Nanobody substitutions against a gammaproteobacterial arginine repressor

The nanobody covers a mixed surface on the arginine repressor of Gammaproteobacteria: an acidic loop, leucine-bearing helices, and short strands with a proline-containing turn. Structures and outcomes alike are computed rather than measured, with each substitution judged by how a structure prediction model scores the interface.

Target, possibly a single domain of the repressor: MDNRDVVSGHRKLALLQLLQQDPDYSINDTLLQQLLAAQGHGVSIAVVRADMAWLEQLSLLSISYLPGCYVAVLRSEGLDVASGISVVPGIARPRPV

Starting nanobody: EVQLVESGGGLVQPGGSLRLSCAASGFIFSHYKMSWVRQAPGKGLEWIGRIGFTGKAKYNPSLKSLVTISRDNSKNTLYLQMNSLRAEDTATYYCARLGTTGLLLLYYMDIWGQGTTVTVSS

The two are predicted to dock like this:
């Protein structure tokens, strides 16, 4: 059991769901860090960027590299995970309210 | 000091084209989504559109065919291209920065320019 793996899985879901809620399906890393912290996921920018890279490797989002920030852009595959249509190991499943 | 300064307004004939500029200073321009809004004399504010970090824009559907929003992060400048202008496009045009509290994913126009006036008249 690794509590960090469980917490990381919920943080990755939260990241995808934030992108889902954004009207442009895109959020920069600094804002992602702030929004995740407000949801109880207070982590460094390095961890946010690592999550972004991990999710991009799985084609759930893409990253635009701008001077001074990284921008996450949701892909349709990531939308499916955020909504619970698809299940990916390492990402928590959305729960019914 | 955080500032947005619009320029490029003036008198134009119906059917004409005009490009407005919005120069940003005092903040990291590339970190913000940006927007254009206009206000015709005696009317309320009308949203024109917004542009995201990567240069993709979304528009008010009623204006989509008339306007193009772009940005140049290297020049800290936001642009509005307007084509096929009509008398009803006479307005003061404002650029605005889209900020958020960081607590909720909710954007609001937190910094505004002073506006530039476009008059479309024969």
């Amino acid at each position: 059991m690794d509590n960090r793996d469980v917490v990381s899985g919920h943080r990755k879901l939260a990241l995808l769901q934030l992108l889902q809620q954004d009207p442009d399906y895109s959020i920069n890393d600094t804002l992602l860090q702030q929004l995740l912290a407000a949801q109880g996921h207070g982590v460094s920018i390095a961890v946010v960027r690592a999550d972004m890279a991990w999710l991009e490797q799985l084609s759930l989002l893409s990253i635009s590299y701008l001077p001074g920030c990284y921008v996450a852009v949701l892909r349709s595959e990531g939308l499916d995970v955020a909504s619970g249509i698809s299940v990916v190991p390492g990402i928590a499943r959305p729960r019914p309210v | 000091e955080v500032q947005l300064v619009e320029s490029g307004g003036g008198l134009v004939q119906p059917g004409g084209s005009l490009r407005l500029s919005c120069a940003a200073s005092g903040f990291i321009f590339s970190h913000y989504k940006m927007s254009w809004v206009r206000q015709a004399p005696g009317k309320g504010l009308e949203w024109i559109g917004r542009i995201g970090f990567t240069g993709k824009a979304k528009y008010n559907p009623s204006l989509k065919s008339l306007v193009t929003i772009s940005r140049d992060n290297s020049k800290n400048t936001l642009y509005l291209q307007m084509n096929s202008l009509r008398a009803e496009d006479t307005a003061t045009y404002y650029c605005a920065r889209l900020g958020t509290t960081g607590l909720l994913l909710l954007y609001y126009m937190d910094i505004w320019g002073q506006g530039t006036t476009v008059t479309v008249s024969s």

Numbering is sequential along each chain and follows no antibody scheme. The acidic loop spans target D22 to D24, and the turn includes target P67. Each variant is built on and compared with the reference, the best design so far, which is initially the starting nanobody.

Variant 1. R50I and F53Y alter CDR2, where R50 lies against target P23 and forms a salt bridge with D24, and F53 covers target S26, I27, N28 and V71. The pair outperforms the start in silico and is carried forward. I50 keeps only the P23 contact, while Y53 retains the ring's partners and adds a hydrogen bond to N28. That bond may help offset the lost salt bridge, but neither substitution can be credited alone.

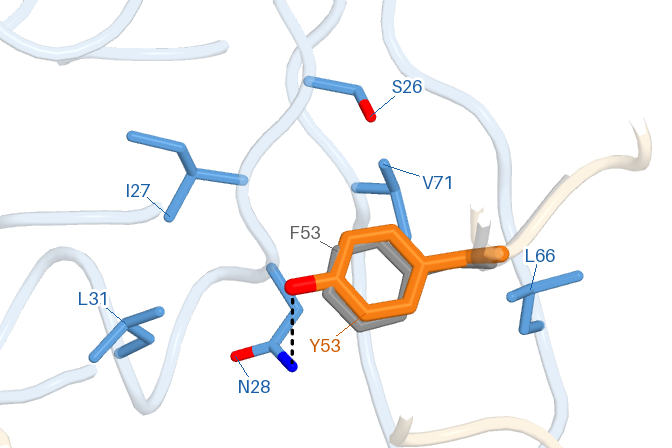
F53Y beside target S26, I27, N28 and V71, with the old side chain gray, the new one orange and target residues blue. Throughout, dashed lines are the polar contacts of just the one model drawn; the text goes by what most predictions agree on, which may be fewer bonds.

Variant 2. S30W enlarges a CDR1 serine that only grazes target L66 and P67. Predicted binding is stronger, and W30 joins the reference. The tryptophan rests on both residues and hydrogen-bonds to the P67 backbone, probably burying a nonpolar patch that serine leaves exposed.

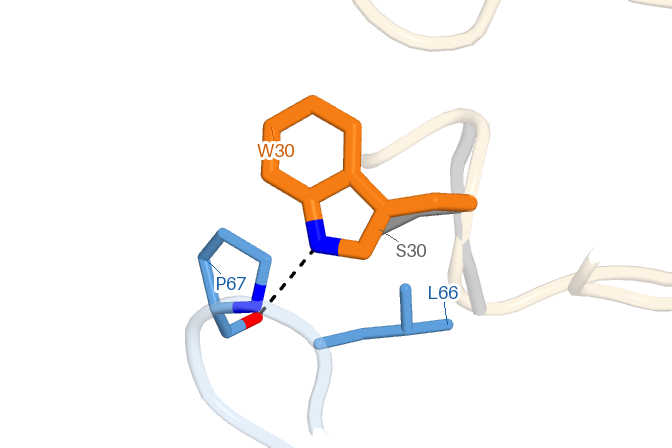
S30W beside target L66 and P67.

Variant 3. K33Y replaces the CDR1 lysine that forms salt bridges with target D22 and D24 and a hydrogen bond to the S26 backbone. The variant is far inferior by the score, so K33 stays. The model cannot place this nanobody with confidence, which suggests that a neutral ring is no substitute for a positive charge at the acidic loop.

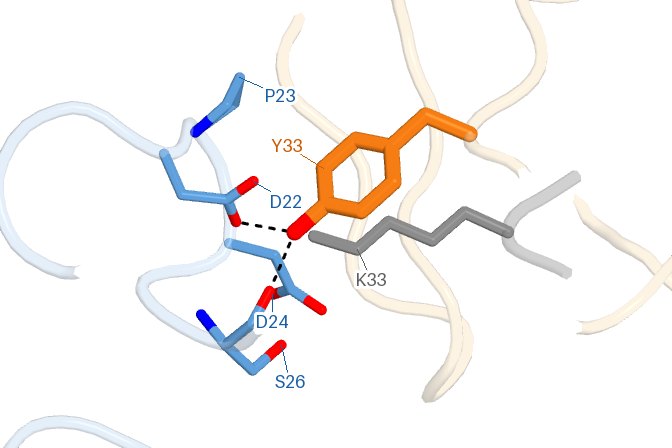
K33Y with target D22, P23, D24 and S26.

Variant 4. G102N adds a side chain where CDR3 skims target L31, Q34, L35 and A38. It is predicted to bind worse and is dropped. N102 does settle against Q34, but the loop may need glycine's small size or flexibility so near the helix.

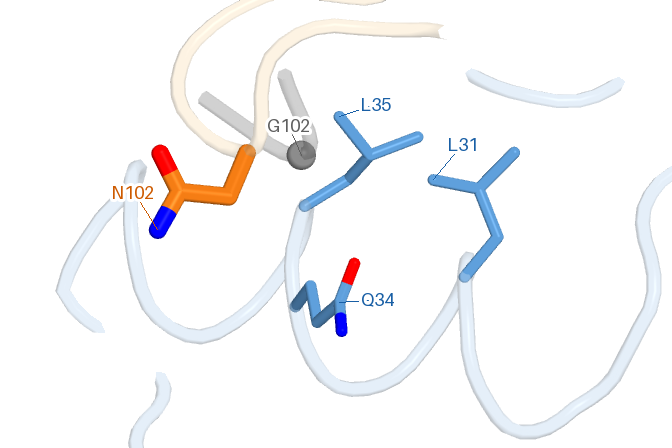
G102N next to target L31, Q34 and L35.

Variant 5. L105Y and Y107K both change CDR3. L105 sits among target Q21, D22, I27 and L35, while Y107 leans on target D22 and P23 and hydrogen-bonds to D22. Predicted binding is much weaker, and the reference stands. Neither new residue holds a stable contact, and binder I50 loses target P23. Either substitution, or both, could be unseating the loop.

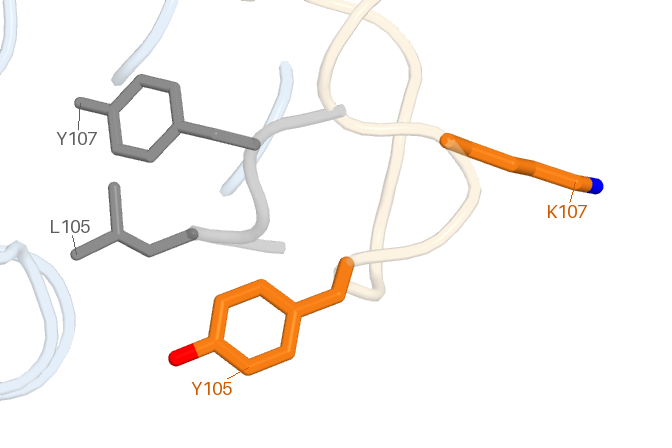
L105Y and Y107K, with the old binder laid onto the new pose and no target residue near enough to draw.

Variant 6. Y107H changes only the tyrosine that meets target D22 and P23. It underperforms heavily in silico and is discarded. H107 finds no lasting partner, and binder L105 comes away from target D22, I27 and L35. Tyrosine's longer reach to D22 likely helps hold this part of CDR3 in place.

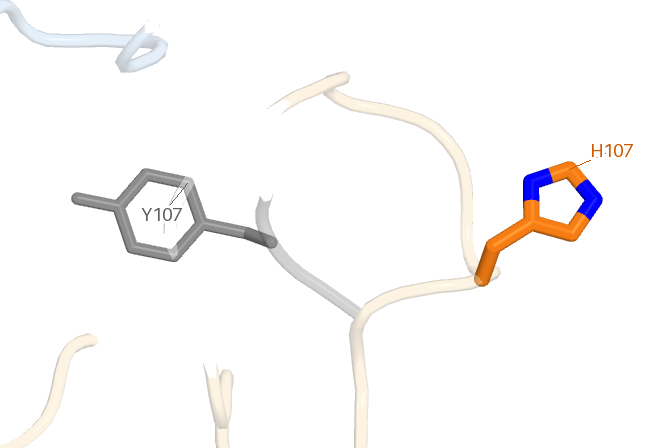
Y107H, with the old binder overlaid on the new pose and no target residue within drawing range.

Variant 7. Y53L puts a branched aliphatic side chain in place of the ring spanning target S26, I27, N28 and V71. By the score it is far inferior, and Y53 remains. Leucine reaches N28 and V71 but misses S26 and I27, so this strand surface appears to favor a broad, flat ring.

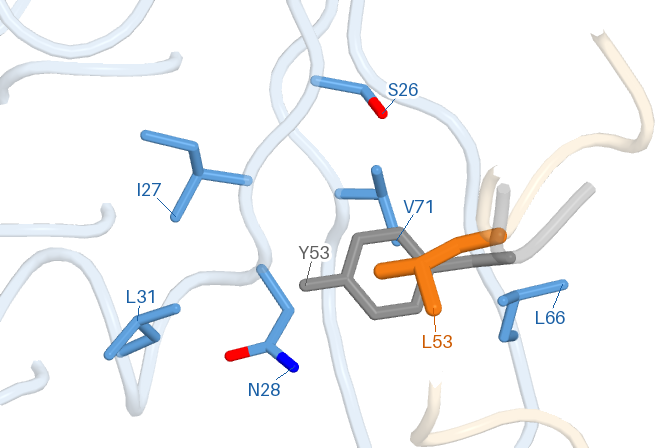
Y53L against target S26, I27, N28 and V71.

Variant 8. Y53F removes the hydroxyl from that same ring, and K58L replaces a CDR2 lysine that currently rests on target P23. Predicted binding is essentially unchanged, and neither is adopted. F53 keeps target I27, N28 and V71, while L58 touches P23 and D24. Both seem tolerated here, although opposing effects could cancel.

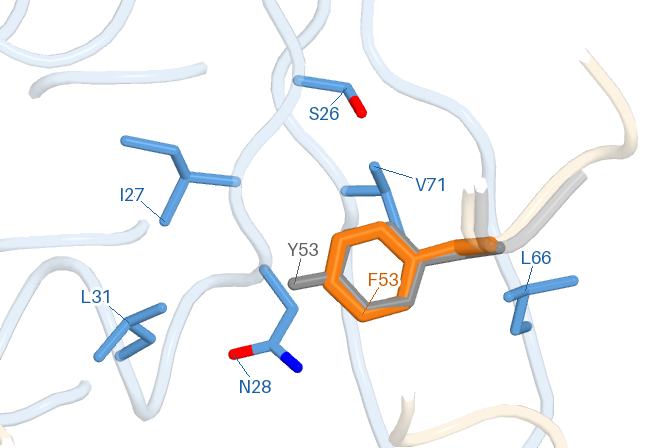
Y53F with target S26, I27, N28 and V71.

Variant 9. T54R lengthens a CDR2 residue that only brushes target S64 and L66. The variant underperforms in silico, leaving T54 in place. R54 contacts both residues and hydrogen-bonds to S64, so the contacts do not explain the decline. Restraining and partly burying a flexible, charged side chain may cost more than it returns.

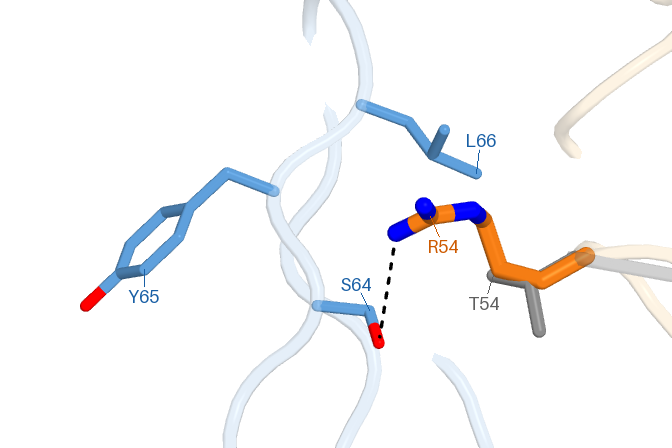
T54R near target S64, Y65 and L66.

Variant 10. T100S takes a methyl group from the CDR3 residue lying on target L31. The score is about level, and the reference keeps T100. Serine still meets L31, which suggests the methyl contributes little.

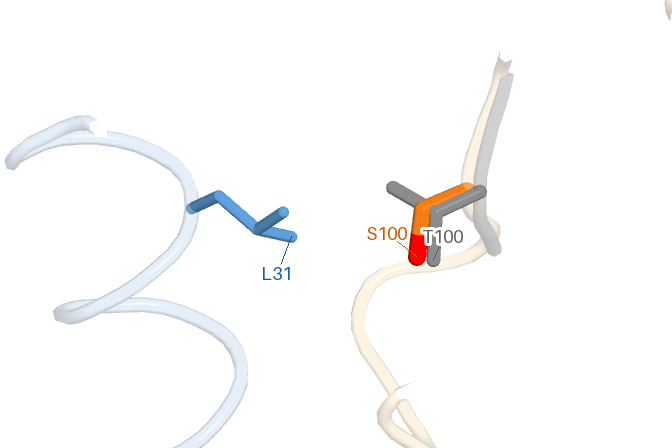
T100S beside target L31.

Variant 11. I50F introduces a ring where isoleucine touches only target P23. This variant is superior by the score and becomes the reference. F50 covers both P23 and D24, and binder Y53 regains its hydrogen bond to target N28, absent from the reference since variant 2. Fuller coverage of the loop is a plausible cause.

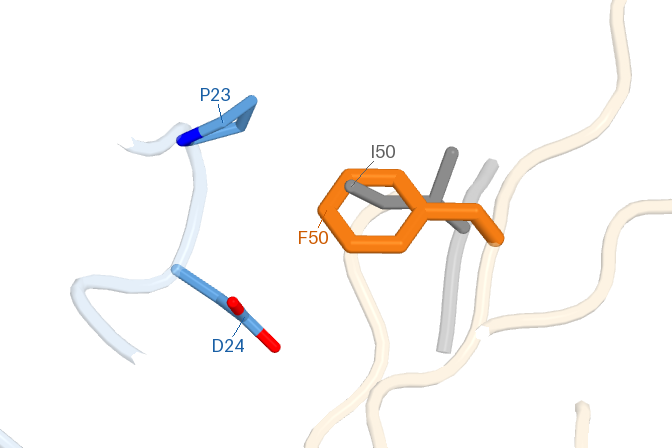
I50F against target P23 and D24.

Variant 12. W30S restores the starting serine in place of the tryptophan that covers target L66 and P67 and bonds to the P67 backbone. It is predicted to bind much worse, so W30 is retained. Serine scarcely reaches either residue, and a new contact between binder H31 and target G68 evidently does not compensate. This agrees with variant 2.

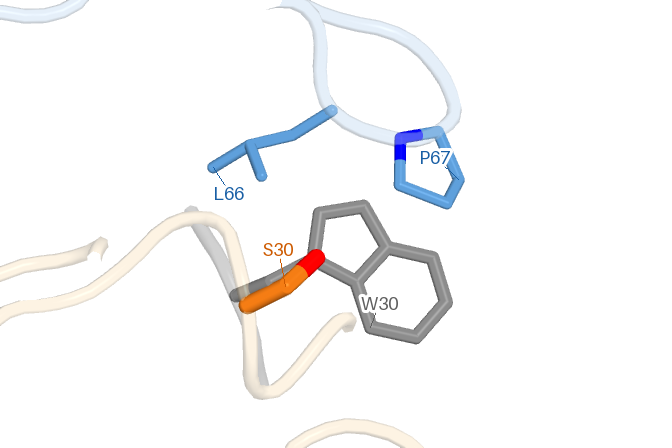
W30S with target L66 and P67.

Variant 13. Y53R and Y107T replace two tyrosines, the first covering the target strands and bonded to N28, the second lying on the acidic loop and bonded to D22. The pair is far inferior by the score and is set aside. No reliable binding pose emerges. Losing either ring could contribute, given variants 6 and 7, but the effects cannot be separated.

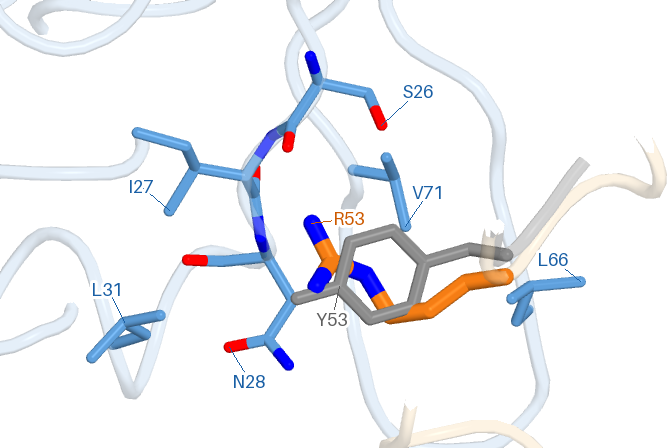
Y53R, with the variant laid onto the earlier design's pose near target S26, I27, N28 and V71.

Variant 14. W30S and L105Y change the residue on target L66 and P67 together with the one among target Q21, D22, I27 and L35. Predicted binding is far weaker, and neither is kept. S30 makes only glancing contact, and Y105 holds Q21 alone. Since W30S by itself already brings a large loss, the share due to L105Y is unknown.

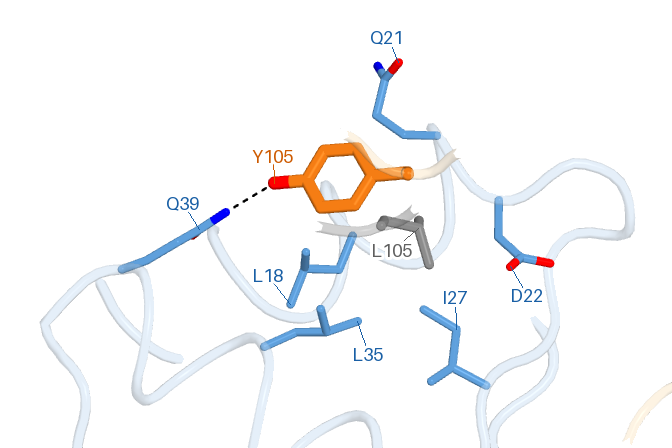
L105Y among target L18, Q21, D22, I27 and L35.

Variant 15. K58M removes the amine of a lysine that now hydrogen-bonds to the backbone of target P23. The variant underperforms by a wide margin in silico, and K58 stays. M58 lies against target D24 instead, and binder Y53 loses its bond to target N28. The two lost bonds may matter, yet leucine appears tolerated in variant 8. That reference has I50 and neither bond, so the value of lysine may depend on its surroundings.

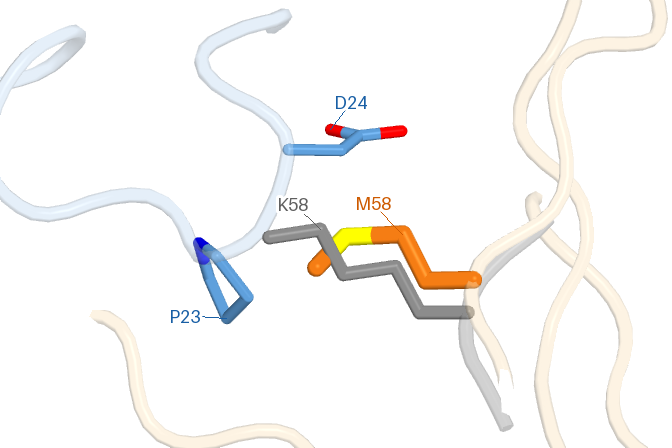
K58M beside target P23 and D24.

Variant 16. L105F makes the side chain among target Q21, D22, I27 and L35 aromatic. It is predicted to bind far worse, and leucine is retained. F105 merely grazes Q21. Because phenylalanine is also hydrophobic, shape is the likely problem, consistent with the contacts lost in both variants carrying Y105.

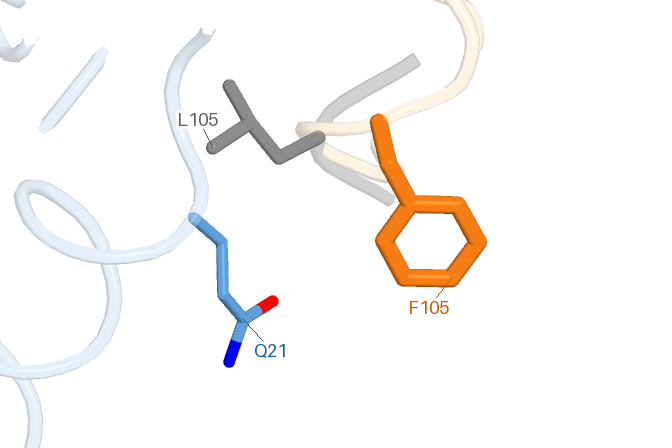
L105F near target Q21, with the old binder laid onto the new pose.

Variant 17. W30G removes the side chain on target L66 and P67, and Y53F removes the hydroxyl from the ring bonded to target N28. The variant is inferior by the score and is not adopted. G30 hardly meets L66, while F53 keeps the ring's packing without the hydrogen bond. Earlier variants point to the missing tryptophan, though this pair does not isolate it, and the contacts do not explain why the loss is milder than with W30S.

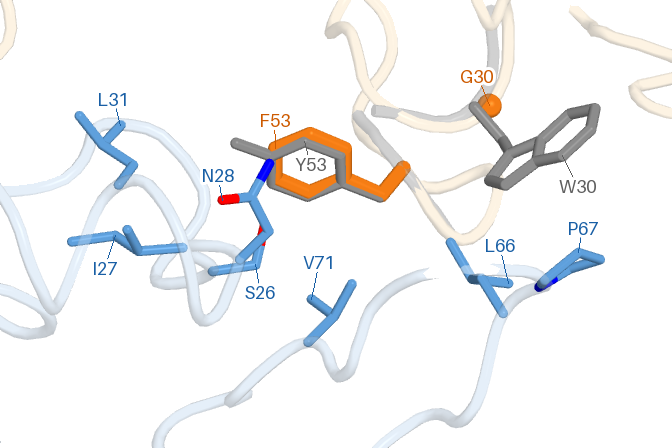
W30G and Y53F with target S26, I27, N28, L66, P67 and V71.

The best design overall is variant 11, which carries S30W, R50F and F53Y relative to the start. It is predicted to bind far better than the starting nanobody, and its interface is modelled with confidence.

Final nanobody: EVQLVESGGGLVQPGGSLRLSCAASGFIFWHYKMSWVRQAPGKGLEWIGFIGYTGKAKYNPSLKSLVTISRDNSKNTLYLQMNSLRAEDTATYYCARLGTTGLLLLYYMDIWGQGTTVTVSS

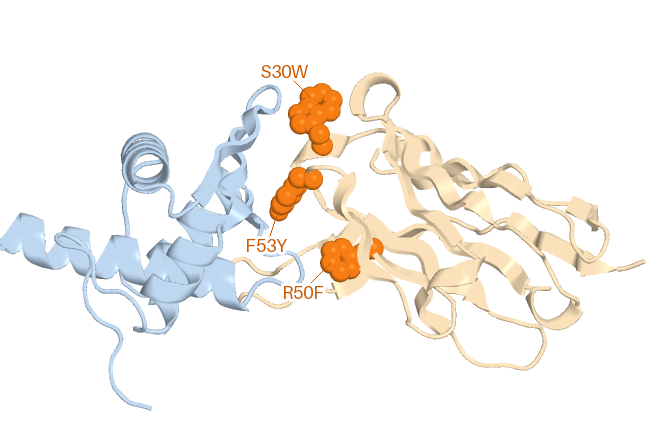
The whole final complex, with the target pale blue, the binder pale orange and the side chains that differ from the start as orange spheres.

At the target's acidic loop, the predictions favor a positive charge accompanied by aromatic rings. Binder K33 pairs with target D22 and D24, binder Y107 hydrogen-bonds to D22, and binder F50 covers P23 and D24. In this final setting they also favor binder K58, which bonds to the P23 backbone. On the strands and turn they favor broad rings: tryptophan at binder position 30 and tyrosine, or possibly phenylalanine, at 53. Toward the helices they favor more compact residues, with leucine at binder position 105, glycine at 102, and threonine or serine at 100.

The predictions argue against trading the charge at binder position 33 for a ring, shrinking the side chains at 30, 53 or 107, or placing an aromatic residue at 105. They also disfavor arginine at 54 and asparagine at 102, where added contacts come with weaker predicted binding.